The target was a Mu transposase domain-containing protein from Sutterella wadsworthensis, shown here as what may be a single domain. Its sequence is: MKLEQPRTMRLREETRKVDKTGLIQVDGRHYRVPDEYSQKDVQILMDDHSIMVYRKGDFVIELDKETSVYMPHCSA

The binder was a 90-residue minibinder, which began as: MYEYQVKVLNKTKGEAFAFFAPSSAKTLSEDDVRRILANQFDVSPSRIIIEEMKYVPDPNAPDGSKLIQAKFYFDGDEYLAFPRRLPLPQ

Structure prediction before any mutation:
Amino acid sequence: MKLEQPRTMRLREETRKVDKTGLIQVDGRHYRVPDEYSQKDVQILMDDHSIMVYRKGDFVIELDKETSVYMPHCSA
Amino acid sequence: MYEYQVKVLNKTKGEAFAFFAPSSAKTLSEDDVRRILANQFDVSPSRIIIEEMKYVPDPNAPDGSKLIQAKFYFDGDEYLAFPRRLPLPQ
């Protein structure tokens, strides 16, 4: 590949509260974070494919927007 | 050569961005991260003060890959950097 200027994109930092079952909601979908963060606020940074979750500057987990969706009541 | 996506948060200003950077390192050292950041900010590596760097498990990465968290200072601001090695396309 030829070398070109690095692509840079701005990200949205948003705050989410983790519910009592360990889930956050992003764009109408639920994602599980480790339950030690239940009922705490976390911050997220998103791009087209992933959601990075952190709290007070410490990484929590990185989620794939497509494959990490939590579906507790998906039939069959 | 690997490609890394680096998410950066400026904690002082509440701003965030991401960029891509190549590296031959399969696992980035502190010096690798410093050079990647210095190149992105177009400064000498000595201007990037890494306070802390961790390799963090990602339970949603079934291949066992780890994420990197680097806390650094630059130009009076406190930052976080989260480099991630991208999988190669097929």

The site on the target was mostly strand: M9, R10, L11, E13, Q43, L45, S50, M52, Y54, D58, F59, I61 and E62, with Q5, R7, T8 and G57 in loops. It mixed greasy and aromatic side chains with the acids E13, D58 and E62. In the starting model, binder residues K7, K54 and R84 paired with target acids, L9, L67, L80 and F82 covered nonpolar surface, and the backbone of A16 and A18 hydrogen-bonded to the target's L11 and M9. Every structure here, and every statement about binding, came from computation; nothing was measured at the bench.

The first trial joined L9Y, on binder strand 1, with F20E, on strand 2. The likely effect of L9Y/F20E was that predicted binding got weaker, so the start remained the running best. L9 had lain against the target's E13 and Y54, while F20 only grazed R7. Neither new side chain could be placed reliably, so the contacts left the cause open, and the pair could not be separated.

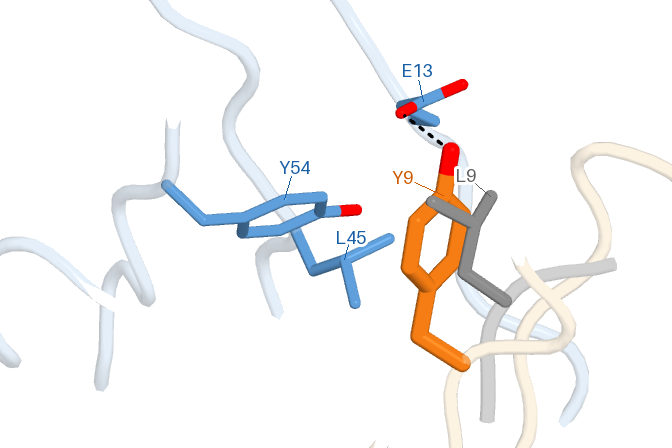
L9Y on the binder, with the old side chain in gray, the new one in orange and target residues E13, L45 and Y54 in blue. In every panel, a dashed line is a polar contact in that particular model; the text follows the consensus of the predictions, so the two can differ.

The second trial combined K54Y, on strand 3, with F82L, on strand 5. Were K54Y/F82L made, recognition of the target was predicted to deteriorate; the running best stood. K54 had formed a salt bridge with the target's D58, and F82 had covered M52 and F59. Tyrosine carries no positive charge to offer D58, which may have contributed, though the new pose was uncertain and the share of each replacement unknown.

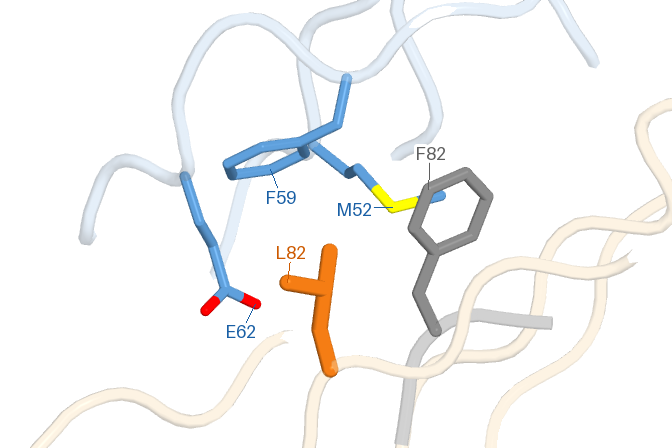
F82L on the binder, beside target residues M52, F59 and E62.

The third trial paired A16L, on strand 2, with L80F, on strand 5. With A16L/L80F, the binder was predicted to hold the target less firmly, and the running best was kept. A16 had shared a backbone hydrogen bond with the target's L11 and touched L45; L80 had rested on G57. Leucine is bulkier than alanine and may have crowded that close strand contact, but no dependable pose showed it.

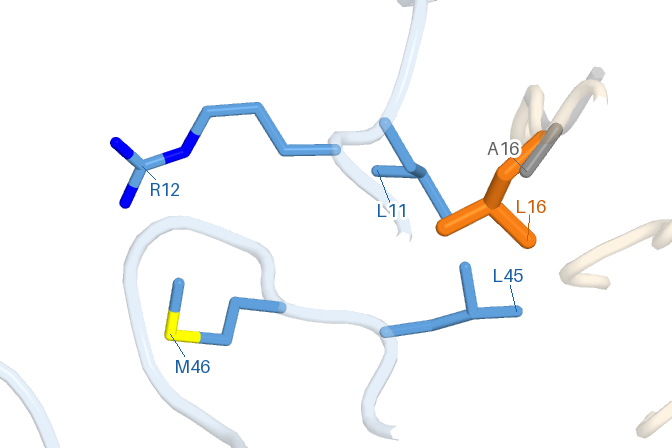
A16L on the binder, laid onto the earlier design's pose, near target residues L11, R12, L45 and M46.

The fourth trial made one replacement, L9K, on strand 1. The effect of L9K on binding, judged against the running best, was predicted to be a large improvement, and K9 was carried forward. L9 had sat against E13 and Y54 of the target; K9 stayed against E13 and formed a salt bridge with it. Opposite charge probably suited this spot better than a greasy side chain. L80 also came to rest on Y54, while K7 lost its salt bridge with D47.

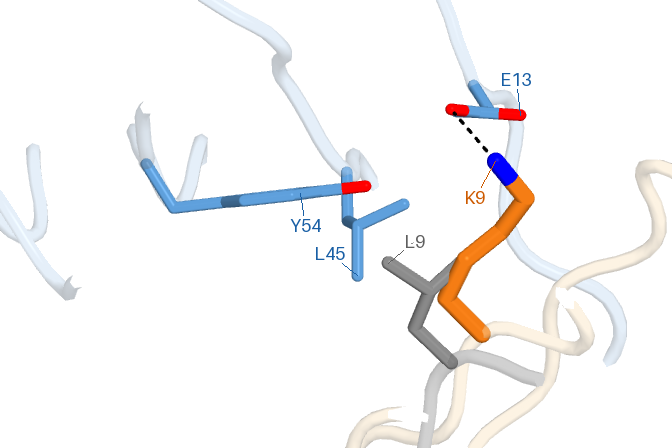
L9K on the binder, near target residues E13, L45 and Y54.

The fifth trial joined K9T, on strand 1, with D31N, on helix 1. The likely effect of K9T/D31N was that predicted binding got stronger, and both replacements were carried forward. T9 traded K9's salt bridge for a hydrogen bond to the target's E13 and also touched L45. Binder residue K11 now formed a salt bridge with E13 and a hydrogen bond to Y54, so the acid perhaps kept a positive partner. Residue 31 had no steady target contact before or after, and its share was not isolated.

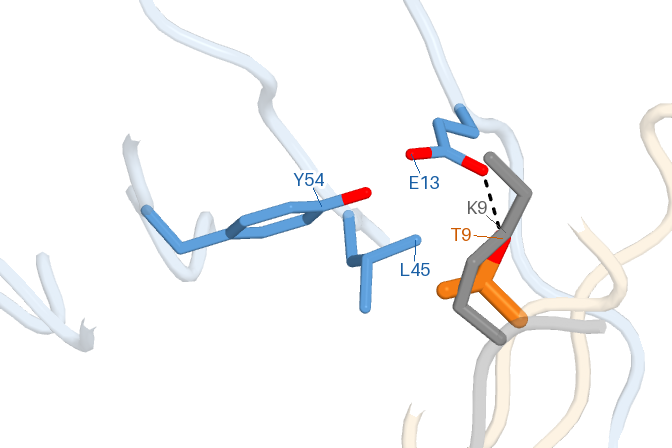
K9T on the binder, near target residues E13, L45 and Y54.

The sixth trial combined K54L, on strand 3, with L80N, on strand 5. Were K54L/L80N made, recognition was predicted to deteriorate sharply; the running best stood. L54 lost the salt bridge with the target's D58 and found no steady replacement. N80 hydrogen-bonded to the backbone of G57 but no longer covered Y54. The losses of charge pairing and nonpolar cover probably both mattered, in unknown proportion.

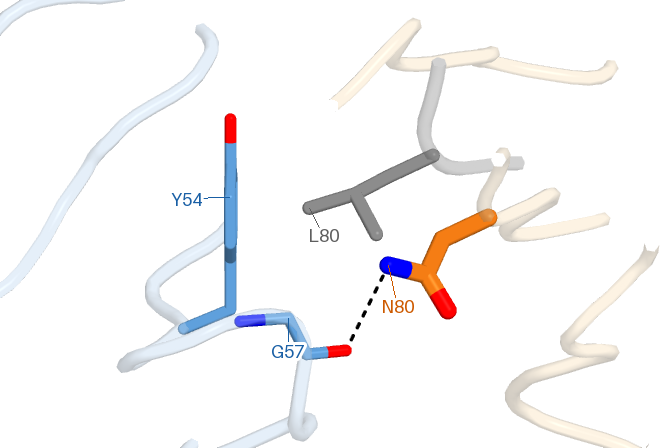
L80N on the binder, near target residues Y54 and G57.

The seventh trial paired N60D, in a loop, with Q69E, on strand 4. With N60D/Q69E, the binder was predicted to hold the target far less firmly, and the running best was kept. N60 had only skimmed E62, whereas Q69's side chain had hydrogen-bonded to D58 and to the backbone of G57 and F59. Both replacements added negative charge near target acids, a likely source of repulsion, although neither residue was placed with confidence.

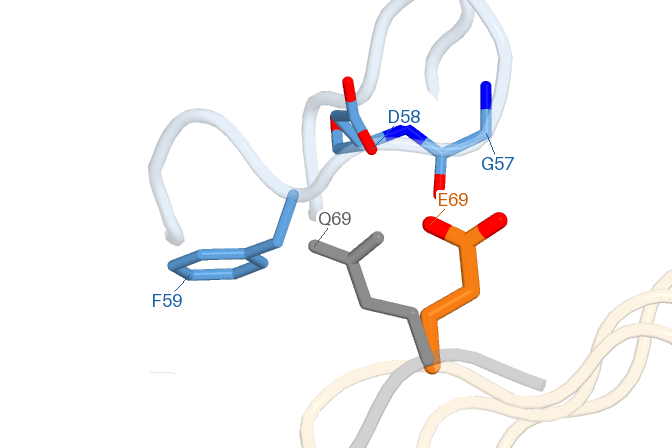
Q69E on the binder, laid onto the earlier design's pose, near target residues G57, D58 and F59.

The eighth trial joined Q69R, on strand 4, with F82R, on strand 5. The effect of Q69R/F82R on binding, judged against the running best, was predicted to be a large reduction, so neither was kept. Q69 had held its hydrogen bonds to G57, D58 and F59, while F82 had covered the target's L45, M52 and Y54. Putting a charged arginine among those mostly nonpolar side chains was probably costly, but the pose was unclear and the two effects were not separated.

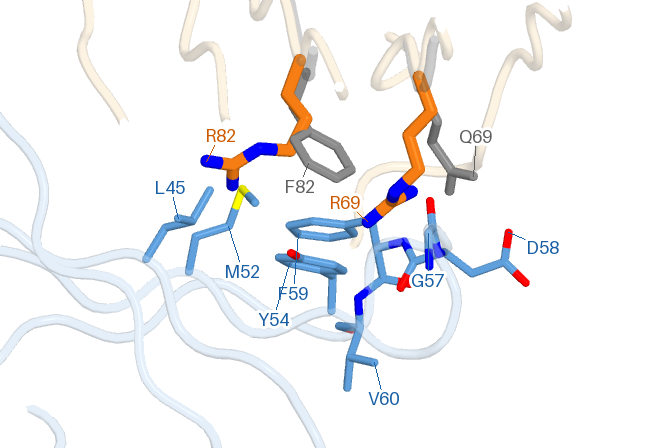
F82R and Q69R on the binder, laid onto the earlier design's pose, near target residues L45, M52, Y54, G57, D58, F59 and V60.

The ninth trial made N60I, in a loop. The likely effect of N60I was that predicted binding got neither stronger nor weaker, and N60 stayed in the running best. I60 lay more fully against the target's E62, and neighboring P59 touched F59. A nonpolar side chain gains little from an acid, which may be why the added contact brought no benefit.

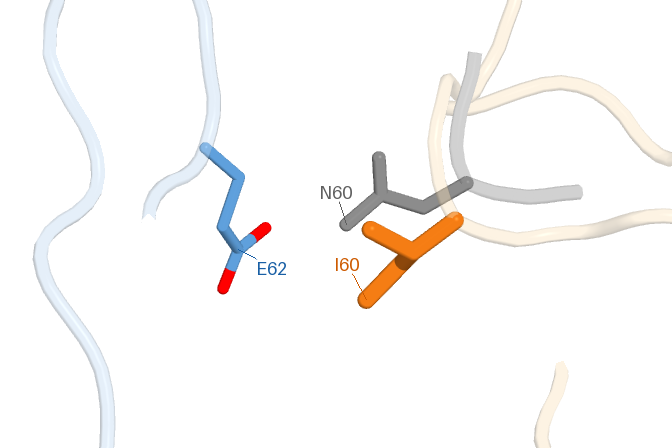
N60I on the binder, near target residue E62.

The tenth trial combined F20M, on strand 2, with L67G, on strand 4. Were F20M/L67G made, recognition was predicted to continue about unaltered; the running best was unchanged. F20's backbone had hydrogen-bonded to the target's R7, and L67 had covered F59. Both contacts disappeared, as did Q40's hydrogen bond to T8. The contacts did not explain why these losses cost so little.

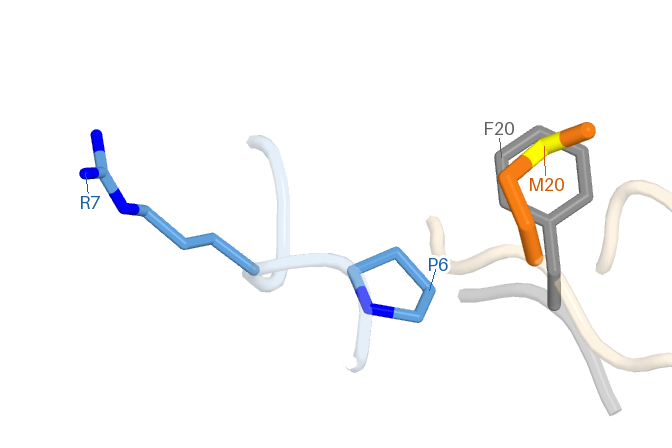
F20M on the binder, near target residues P6 and R7.

The eleventh trial made K11D, in the loop after strand 1. With K11D, the binder was predicted to hold the target less firmly, and K11 was retained. K11 had formed a salt bridge with the target's E13 and a hydrogen bond to Y54. D11 instead placed a negative charge close to E13, so attraction probably gave way to repulsion.

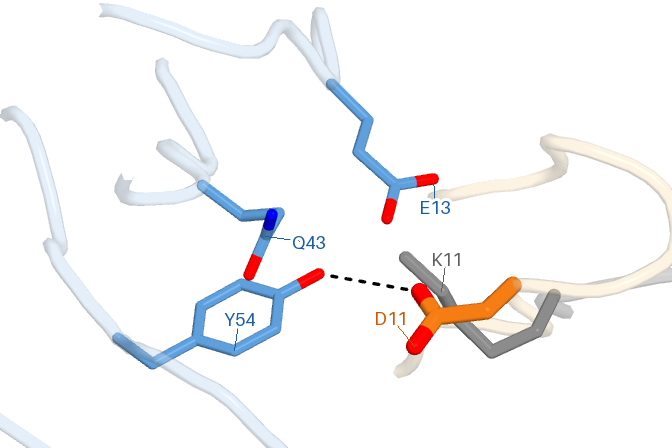
K11D on the binder, near target residues E13, Q43 and Y54.

The twelfth trial made T9Y, on strand 1. The effect of T9Y on binding, judged against the running best, was predicted to be a large reduction, so T9 stayed. T9 had hydrogen-bonded to the target's E13 and touched L45. Tyrosine is much larger and may not have fitted the space threonine used, though its position could not be modelled reliably.

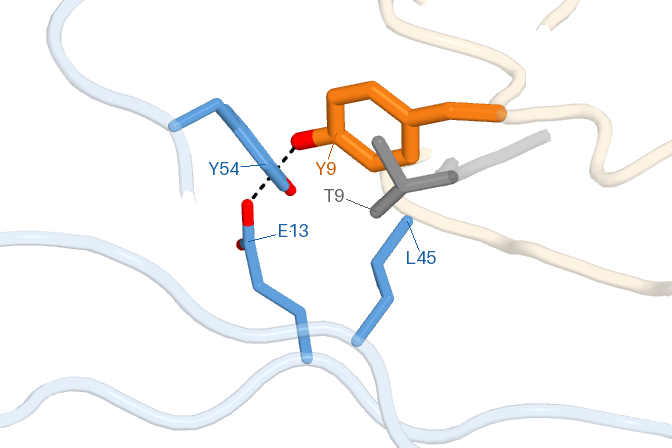
T9Y on the binder, near target residues E13, L45 and Y54.

The thirteenth trial made L80V, on strand 5. The likely effect of L80V was that predicted binding got much weaker, and L80 was retained. L80 had covered the target's Y54 and G57; V80 held neither steadily. Valine is shorter, and probably reached too little of that surface. K11 also lost its contacts with E13 and Y54, while F20 gained one with R7.

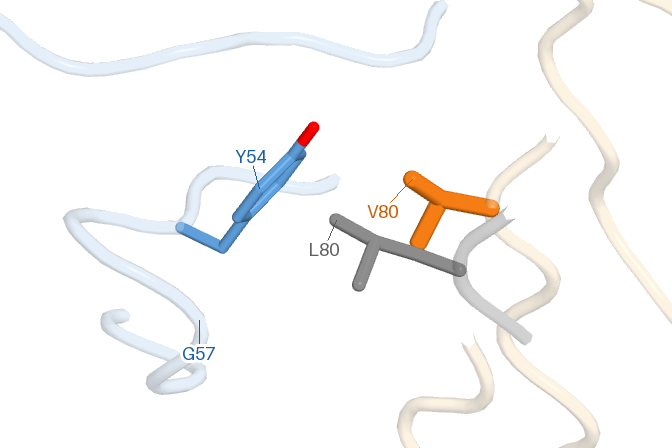
L80V on the binder, near target residues Y54 and G57.

The fourteenth trial joined A16L and A18V, both on strand 2. Were A16L/A18V made, recognition was predicted to deteriorate sharply; the running best kept both alanines. Their backbones had hydrogen-bonded to the target's L11 and M9, with both small side chains against L11. Extra bulk may have pushed the strands apart, but the new pose was unreliable and the blame could not be divided.

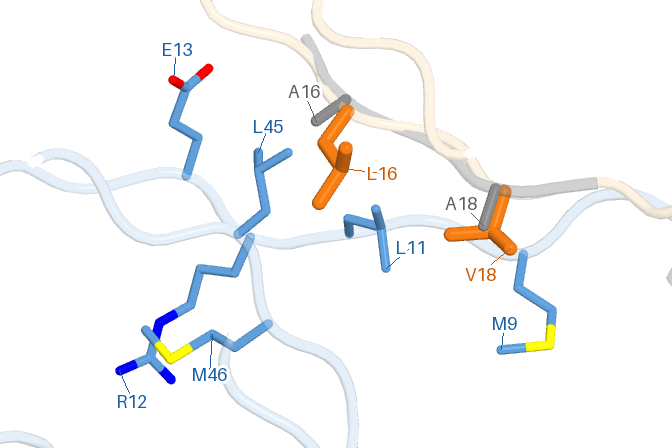
A16L and A18V on the binder, laid onto the earlier design's pose, near target residues M9, L11, R12, E13, L45 and M46.

The fifteenth trial made K7N, on strand 1. With K7N, the binder was predicted to hold the target far less firmly, and K7 remained. K7 had formed a salt bridge with the target's E62, hydrogen-bonded to S50 and lain against L11 and M52. N7 kept only L11. Asparagine is shorter and uncharged, so it probably could not replace the pairing with E62.

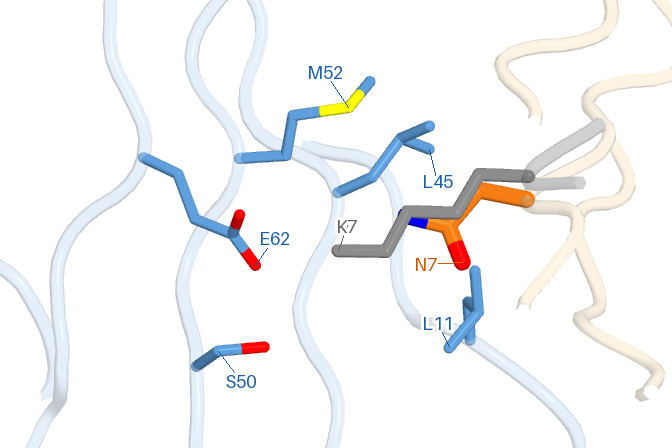
K7N on the binder, near target residues L11, L45, S50, M52 and E62.

The sixteenth trial made R84L, on strand 5. The effect of R84L on binding, judged against the running best, was predicted to be a reduction, so R84 stayed. R84 had formed a salt bridge with the target's E62, which L84 only brushed. Leucine has no charge to offer an acid, the probable reason for the loss.

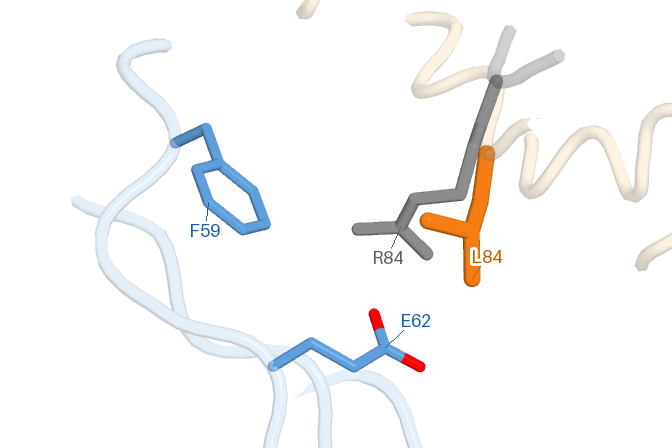
R84L on the binder, near target residues F59 and E62.

The seventeenth trial made L80Y, on strand 5. The likely effect of L80Y was that predicted binding got neither stronger nor weaker, and L80 stayed in the running best. Y80 kept the target's Y54 and G57 and added K56. Its larger aromatic ring could evidently still cover Y54 in the model, but T9 lost L45 and Q69 lost its bond to the backbone of G57, perhaps offsetting the gain.

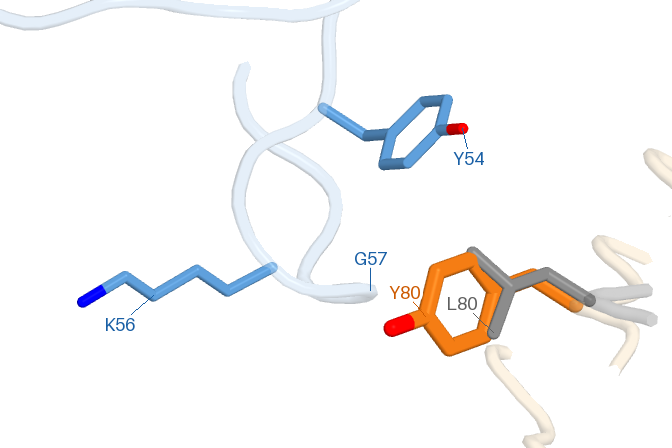
L80Y on the binder, near target residues Y54, K56 and G57.

The eighteenth trial combined Q5E, on strand 1, with P83I, on strand 5. Were Q5E/P83I made, recognition was predicted to improve, and both replacements were carried forward. Neither original residue had a steady target contact. I83 gained none, and E5 sat near the target's E62, a like charge that should not help by itself. The contacts therefore did not explain the gain, and the pair was not split.

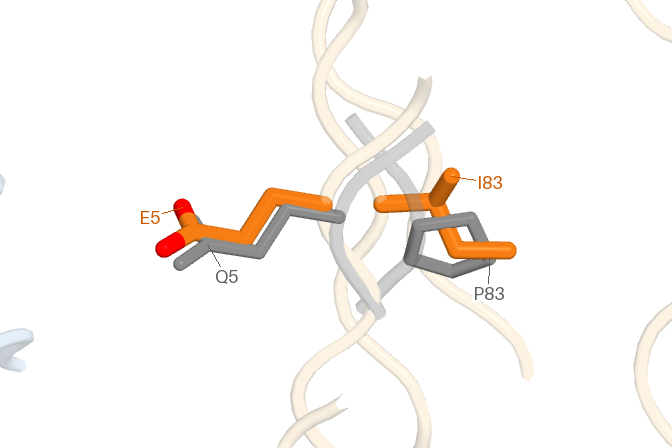
Q5E and P83I on the binder, with no target residue close enough to be drawn.

The last running best was also the best overall, predicted to bind far better than the start. It differed by Q5E, L9T, D31N and P83I, and its sequence was: MYEYEVKVTNKTKGEAFAFFAPSSAKTLSENDVRRILANQFDVSPSRIIIEEMKYVPDPNAPDGSKLIQAKFYFDGDEYLAFIRRLPLPQ

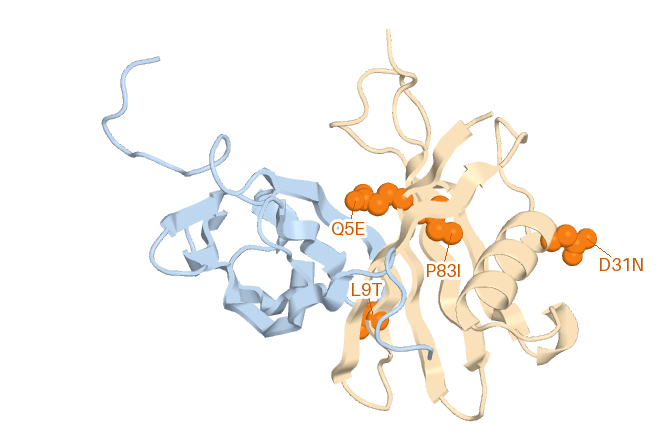
The whole final complex, with the target in pale blue, the binder in pale orange and the side chains that differ from the start as orange spheres.

Taken together, the predictions favored a binder that answered this target's acids with positive charge: K7 and R84 toward E62, K11 toward E13, and K54 toward D58. The single replacements at 7, 11 and 84 supported this directly; K54 was only ever changed alongside another residue. Position 9 favored a side chain able to engage E13, with threonine or lysine predicted to serve better than leucine, and tyrosine best avoided. Position 80 needed nonpolar reach over Y54 and G57: leucine and tyrosine were predicted equivalent, and valine too short.

Other lessons keep their doubt, because the replacements came in pairs. Small alanines at 16 and 18 appeared to suit the close strand pairing with L11 and M9, Q69 the polar edge around G57, D58 and F59, and F82 the nonpolar patch of L45, M52, Y54 and F59. Position 60 gained nothing from isoleucine, and losing the contacts of F20 and L67 together cost little. The predictions advise against negative charge near E13, and against bulk where the strands meet. The benefit of Q5E/P83I remains unexplained, a reminder that a contact list does not capture everything the prediction responds to.